The target is a metal dependent phosphohydrolase from Bacillota.

Target sequence: MDINAAKEFIIKKHKGQIRLGGEAYSSHPIAVAELMRSKALSEETIITALFHDLLEDTDATEEEILDLSNQKVLKAVKLLTKYDGYVMNEYIDNIKMNKTALCVKLADRIHNLRCAIIANEQFKQKYIAETEKYYIPIGEGTIFEQDLLESLVELKKSL

Starting binder sequence: DLVEAARTPEGRERLLELLDTLGDERSRERGKRSFRAMVERGASPEDLARYVDRHLIYAAAGVDIN

Here is the predicted structure of the unmutated complex.
Amino acid sequence: MDINAAKEFIIKKHKGQIRLGGEAYSSHPIAVAELMRSKALSEETIITALFHDLLEDTDATEEEILDLSNQKVLKAVKLLTKYDGYVMNEYIDNIKMNKTALCVKLADRIHNLRCAIIANEQFKQKYIAETEKYYIPIGEGTIFEQDLLESLVELKKSL
Amino acid sequence: DLVEAARTPEGRERLLELLDTLGDERSRERGKRSFRAMVERGASPEDLARYVDRHLIYAAAGVDIN
């Protein structure tokens, strides 16, 4: 698998999408992938992080993802994709059962917590509550536990 | 009142219209599809209202809530 080709693909697929702060949307999966790399996680996990929003937010197909990666990456990306009318506990439980999906989702939440500093107070309050209810418990004992707790504290401080 | 609106078919149509007011086209369509799926499976008026409130808050912020 080629990390540079994967980056080029997500930059193309997310083109025109904007984050809250006005930056290109692709900066988010790139930052999540950097968290994987910084923890010395596998190339599969790095590419899963790059691809984690492709099915959710773009017209990318499962075939395109598979062609640039493998079945493990595709399976994890599918687990990370919220289905229509998803049940949060079911979604979280399915992610928890896949180590790759769990690592990517925790890093995804960490990056979004850090970006939420600039959000309005109503968003911050809801995001803090959601993180405490659903993400703190599945982060316990993982390599992301402390980063998740620290990011949550910083968001709370910004209120 | 979102809960009261969710109790009737007419109110649920108004909630669908409300979901179409904020966010980009992709977010608005996702919100409507999810709401319809929840109605189809018999979600309570309270669960429907909670979904709408959460969706609108996150859609207005523009932050990826995945």

All structures and outcomes described here are computed predictions, and none has been checked at the bench.

## Candidate 1: Ile65Phe

Ile65Phe, in the binder's C-terminal loop, gives a predicted gain. Isoleucine only grazes the target's Lys82, whereas phenylalanine settles against target residues Arg19, Leu20, Asn112, Cys115, Ala116, Phe123 and Tyr127. The broad, flat ring probably helps by burying nonpolar surface in this pocket. This candidate becomes the parent.

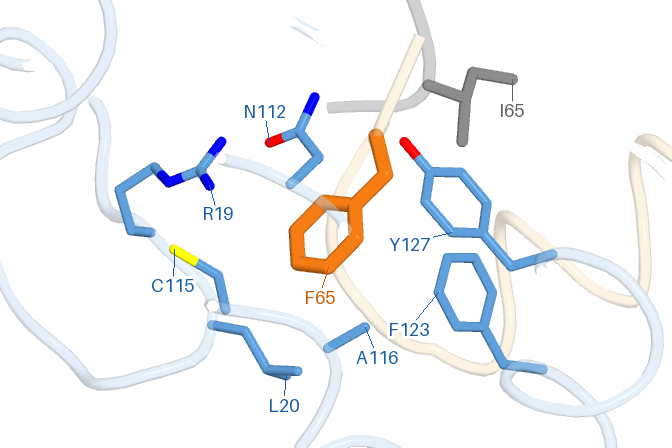
Ile65Phe among target Arg19, Leu20, Asn112, Cys115, Ala116, Phe123 and Tyr127, with the old side chain gray, the new one orange and target residues blue. Each close-up shows one of several predicted models, with close polar atoms joined by dashes; the text goes by what most predictions agree on, which may be fewer bonds.

## Candidate 2: Ala37Ile and Ile57Tyr

With Ala37Ile in helix 3 and Ile57Tyr in helix 4, the binder ranks far worse. In the parent, Ala37 rests on the target's Asp84, and Ile57 on its Gln122, Phe123 and Lys126. Both replacements are larger and may crowd the interface, but the candidate has no reliable pose, and neither change can be singled out. The parent stays.

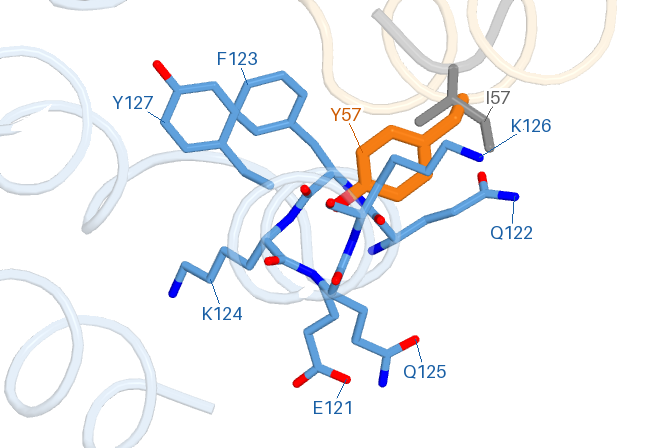
Ile57Tyr laid onto the parent's pose, beside target residues Glu121 to Tyr127.

## Candidate 3: Arg26Ser and Arg54Lys

Pairing Arg26Ser in helix 3 with Arg54Lys in helix 4 brings a large predicted loss. The binder's Arg26 had lain against target Asp57 and hydrogen-bonded to its backbone. Arg54 had a hydrogen bond to target Tyr86, a salt bridge to Glu130 and packing against Lys126, though it sat near the like-charged Lys82. Serine gives up reach and charge, while lysine keeps the charge with different hydrogen-bonding geometry. The complex is too uncertain to show which matters, and both changes are dropped.

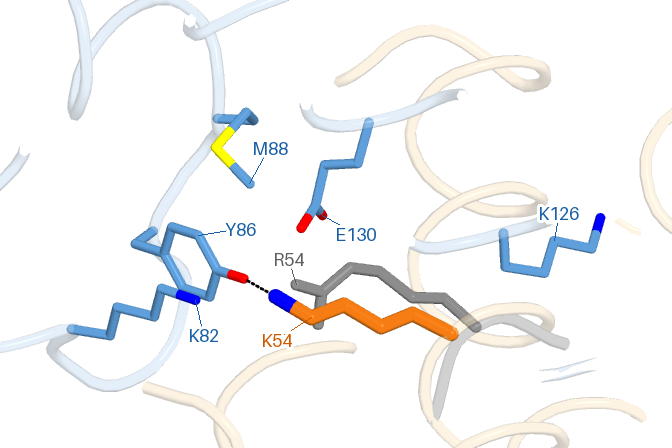
Arg54Lys with target Lys82, Tyr86, Met88, Lys126 and Glu130.

## Candidate 4: Arg26Tyr and Arg30Asn

Predicted binding is far weaker after Arg26Tyr and Arg30Asn, both in helix 3. The parent's Arg26 contacts target Asp57, while Arg30 forms a salt bridge with it and a hydrogen bond to the backbone of Glu56. Removing both positive charges plausibly leaves this acidic patch without a partner, although no dependable placement emerges to confirm it. Neither change is kept.

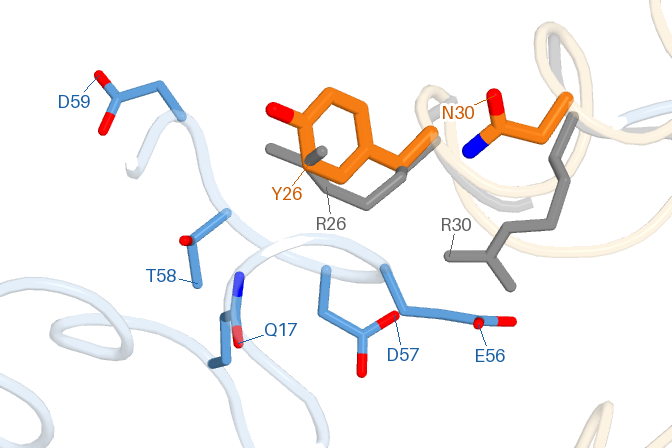
Arg26Tyr and Arg30Asn laid onto the parent's pose, near target Gln17, Glu56, Asp57, Thr58 and Asp59.

## Candidate 5: Arg33His and Asn66Asp

The combination of Arg33His in helix 3 and Asn66Asp at the C terminus ranks far worse. Binder Arg33 had packed and paired its charge with target Asp84, and Asn66 had hydrogen-bonded to target Lys82 and, through its backbone, Lys105. A shorter, mostly neutral histidine is unlikely to keep the salt bridge, while aspartate adds charge to an already acidic tail. Without a trustworthy pose, either could be responsible, and the parent remains.

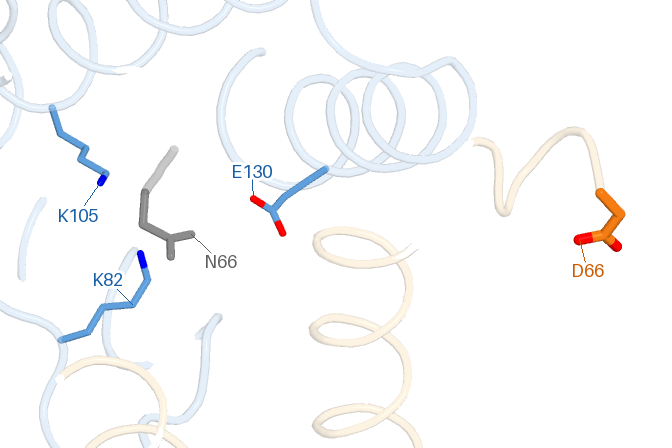
Asn66Asp laid onto the parent's pose, with target Lys82, Lys105 and Glu130.

## Candidate 6: Arg30Pro

Arg30Pro alone produces a large predicted loss. The binder no longer docks convincingly, and proline cannot supply arginine's links to target Glu56 and Asp57. Lacking a backbone amide hydrogen, it may also distort helix 3, so lost contacts and lost structure are hard to separate here. Arg30 is retained.

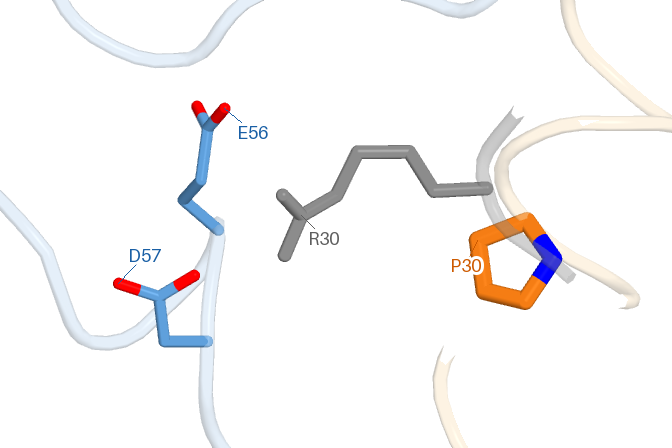
Arg30Pro laid onto the parent's pose, facing target Glu56 and Asp57.

## Candidate 7: Met38Leu

Met38Leu, further along helix 3, makes predicted binding stronger. Both side chains lie against target Gly85, so the visible differences are elsewhere. Binder Arg41 gains a salt bridge to target Glu90, binder Tyr51 meets target Tyr86, and the backbone of binder Asn66 bonds to target Lys82, while binder Ser34 stops packing on target Asp84. Leucine, less flexible and still nonpolar, may seat the helix better. This is the new parent.

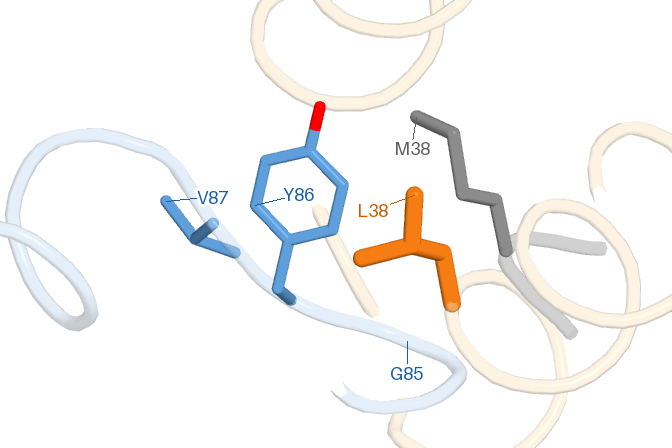
Met38Leu beside target Gly85, Tyr86 and Val87.

## Candidate 8: Tyr51Asn

Tyr51Asn, in helix 4, leaves the ranking about level. Tyrosine leans on the target's Tyr86, whereas the smaller asparagine makes no lasting contact with the target. That aromatic pairing therefore seems to contribute little. The parent keeps Tyr51.

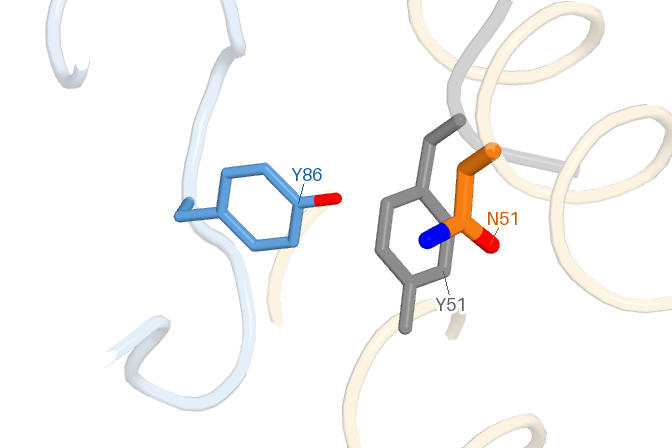
Tyr51Asn next to target Tyr86.

## Candidate 9: Arg30Ile

With Arg30Ile in helix 3, predicted binding is far weaker. In this parent, arginine forms salt bridges with target Glu56 and Asp57 and still bonds to the Glu56 backbone. Isoleucine can do none of this, and the binder's position becomes uncertain. Since isoleucine fits a helix far more easily than proline, the two results together suggest that arginine's polar contacts matter in themselves. The change is discarded.

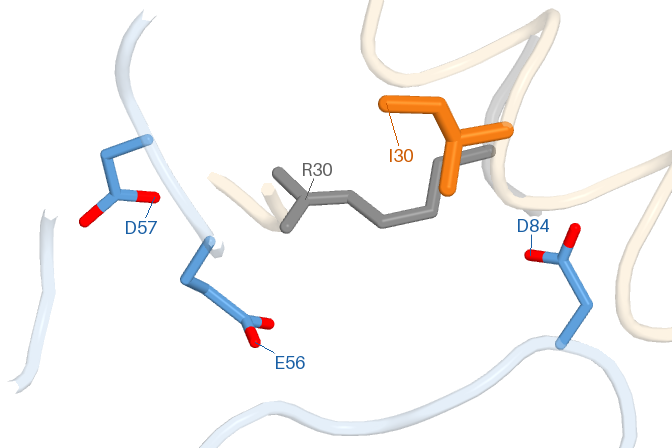
Arg30Ile laid onto the parent's pose, near target Glu56, Asp57 and Asp84.

## Candidate 10: Arg54His

Predicted binding is essentially unchanged by Arg54His in helix 4. Arginine bonds to target Tyr86 and forms a salt bridge with Glu130, but brings positive charge close to Lys82 and Arg109. Histidine avoids that repulsion, hydrogen-bonds to Glu130 and rests on Lys126. Elsewhere, binder Asp64 gains a salt bridge to target Arg19, while binder Asp53 loses one to target Lys126. The exchanges appear to cancel, and Arg54 stays.

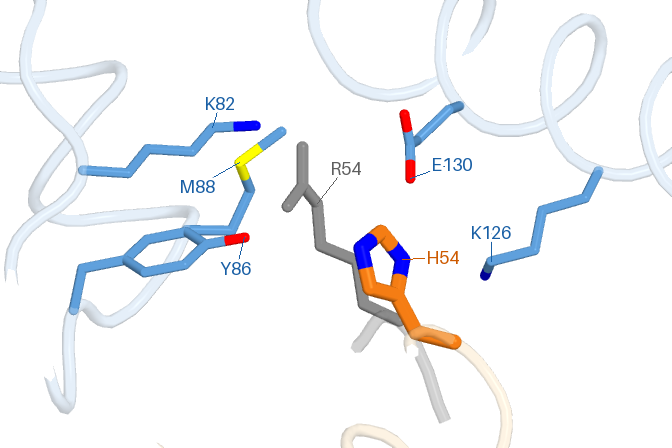
Arg54His among target Lys82, Tyr86, Met88, Lys126 and Glu130.

## Candidate 11: Leu48Gln

Leu48Gln, in helix 4, ranks better. Neither side chain touches the target consistently, so the contacts do not explain the result. A polar residue may simply suit this part of the binder, but that is conjecture. The change is carried forward.

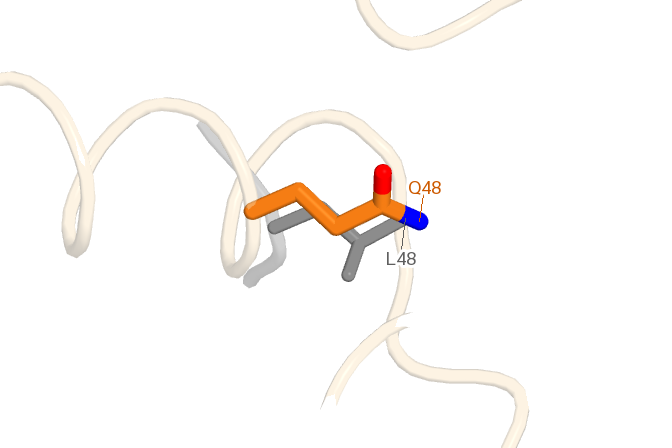
Leu48Gln, with no target residue close enough to draw.

## Candidate 12: Leu38His

A large predicted loss follows Leu38His in helix 3. Like leucine, histidine sits against target Gly85, and it adds a hydrogen bond to the backbone of Tyr86. Binder Arg54 also gains packing on target Lys126 and Glu130, but the salt bridge from binder Arg41 to target Glu90 disappears. A polar ring may fit this spot less well than methionine or leucine, despite the extra bond. Leu38 remains.

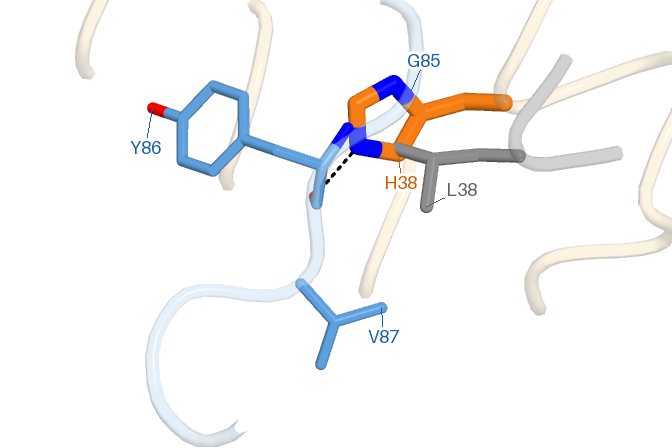
Leu38His beside target Gly85, Tyr86 and Val87.

## Candidate 13: Tyr51Leu

Tyr51Leu, in helix 4, ranks about the same as the parent. Leucine only brushes target Tyr86, where tyrosine packed against it. Binder residues Arg54, Tyr58 and Asn66 pick up packing, while Phe65 loses its contact with target Leu20 and its backbone bond to Tyr127. As with asparagine, the ring at position 51 appears dispensable. The parent is unchanged.

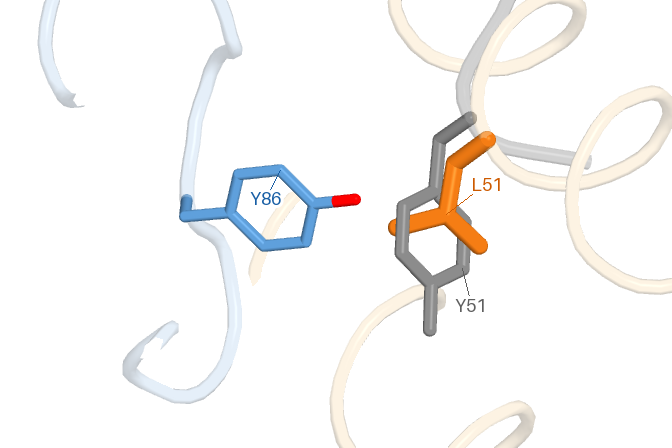
Tyr51Leu next to target Tyr86.

## Candidate 14: Asn66Gln

Asn66Gln, at the C terminus, brings no clear predicted gain or loss. Asparagine hydrogen-bonds to target Glu56 in this parent. The longer glutamine gives that up, but its backbone keeps the bond to target Lys105 and adds one to Lys82. Binder Ile57 also slips off target Gln122. The terminus may be held mainly by its backbone, which would explain the tolerance. Asn66 stays.

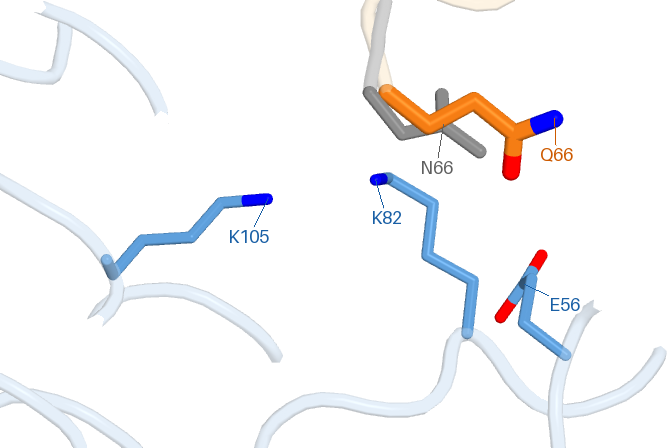
Asn66Gln with target Glu56, Lys82 and Lys105.

## Candidate 15: Glu40Ala and Arg50Asp

Together, Glu40Ala in helix 3 and Arg50Asp in helix 4 yield a predicted gain. Neither old side chain makes a persistent target contact, nor does Ala40, and Asp50 only skims target Met88 and Tyr134. Binder Arg54, however, no longer sits close to the like-charged target Arg109. Reduced repulsion could contribute, but neither change can be credited separately. Both enter the parent.

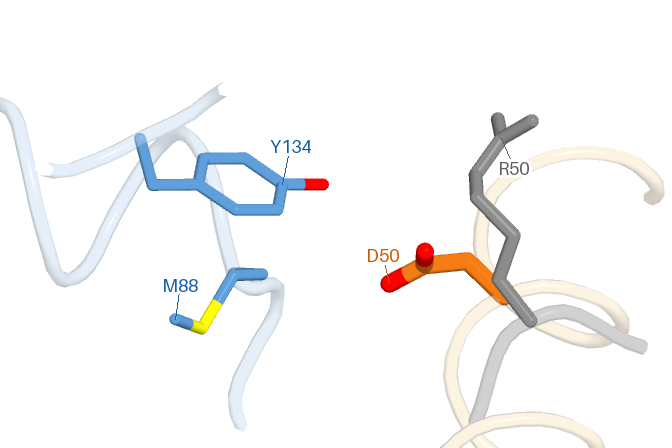
Arg50Asp near target Met88 and Tyr134.

## Candidate 16: Ser34Lys

Ser34Lys, in helix 3, makes predicted binding weaker. Serine hydrogen-bonds to the backbone of target Gly85. Lysine instead forms salt bridges with target Glu56 and Asp84, packs on Asp84 and bonds to the Lys82 backbone. Meanwhile, binder Arg30 loses its hold on the Glu56 backbone. The long lysine may compete with Arg30, so that its new contacts cost more than they return. Ser34 is kept.

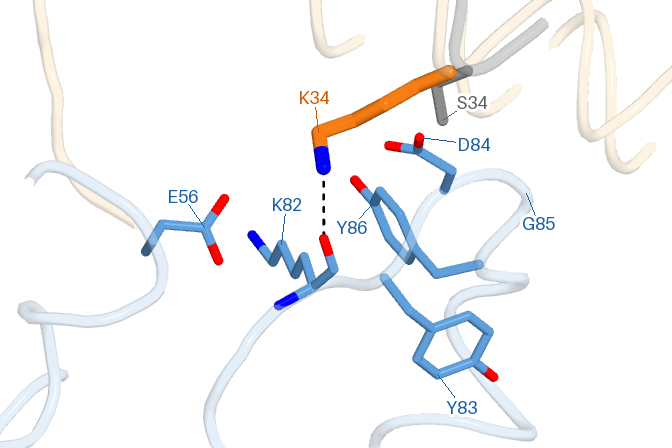
Ser34Lys among target Glu56, Lys82, Tyr83, Asp84, Gly85 and Tyr86.

## The final design

The best design is candidate 15, carrying Met38Leu, Glu40Ala, Leu48Gln, Arg50Asp and Ile65Phe. It ranks far better than the starting binder, and its interface is predicted with confidence.

Final sequence: DLVEAARTPEGRERLLELLDTLGDERSRERGKRSFRALVARGASPEDQADYVDRHLIYAAAGVDFN

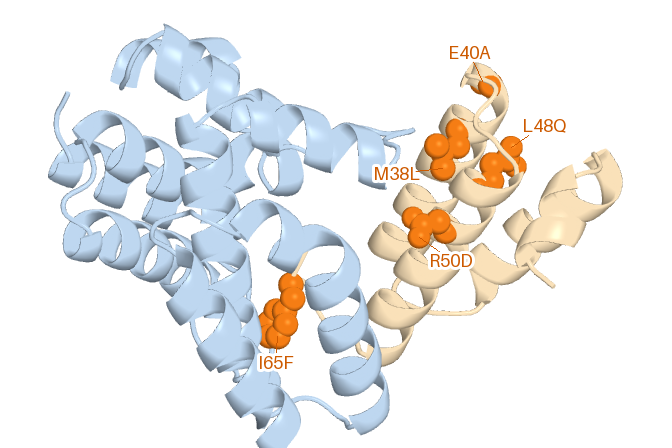
The final complex, with the target pale blue, the binder pale orange and side chains that differ from the start as orange spheres.

## What this target wants

The predictions favor an aromatic ring at binder position 65, in the pocket lined by target Leu20, Cys115, Ala116, Phe123 and Tyr127. Binder residues Ile57, Tyr58, Ala61 and Val63 extend the nonpolar packing around target Phe123, and Tyr58 also hydrogen-bonds to target Glu130.

Along helix 3, they favor arginine at position 30, facing target Glu56 and Asp57, with a small serine at 34 and a nonpolar leucine at 38 against target Gly85. Binder Arg33 and Arg41 pair with target Asp84 and Glu90, though neither is tested alone. Binder positions 51, 54 and 66 tolerate some substitution, and glutamine is preferred to leucine at 48 for reasons the contacts leave open.

The predictions argue against removing Arg30 or placing histidine at 38 or lysine at 34. Enlarging positions 37 and 57 is also disfavored, but that evidence comes only from changing both at once.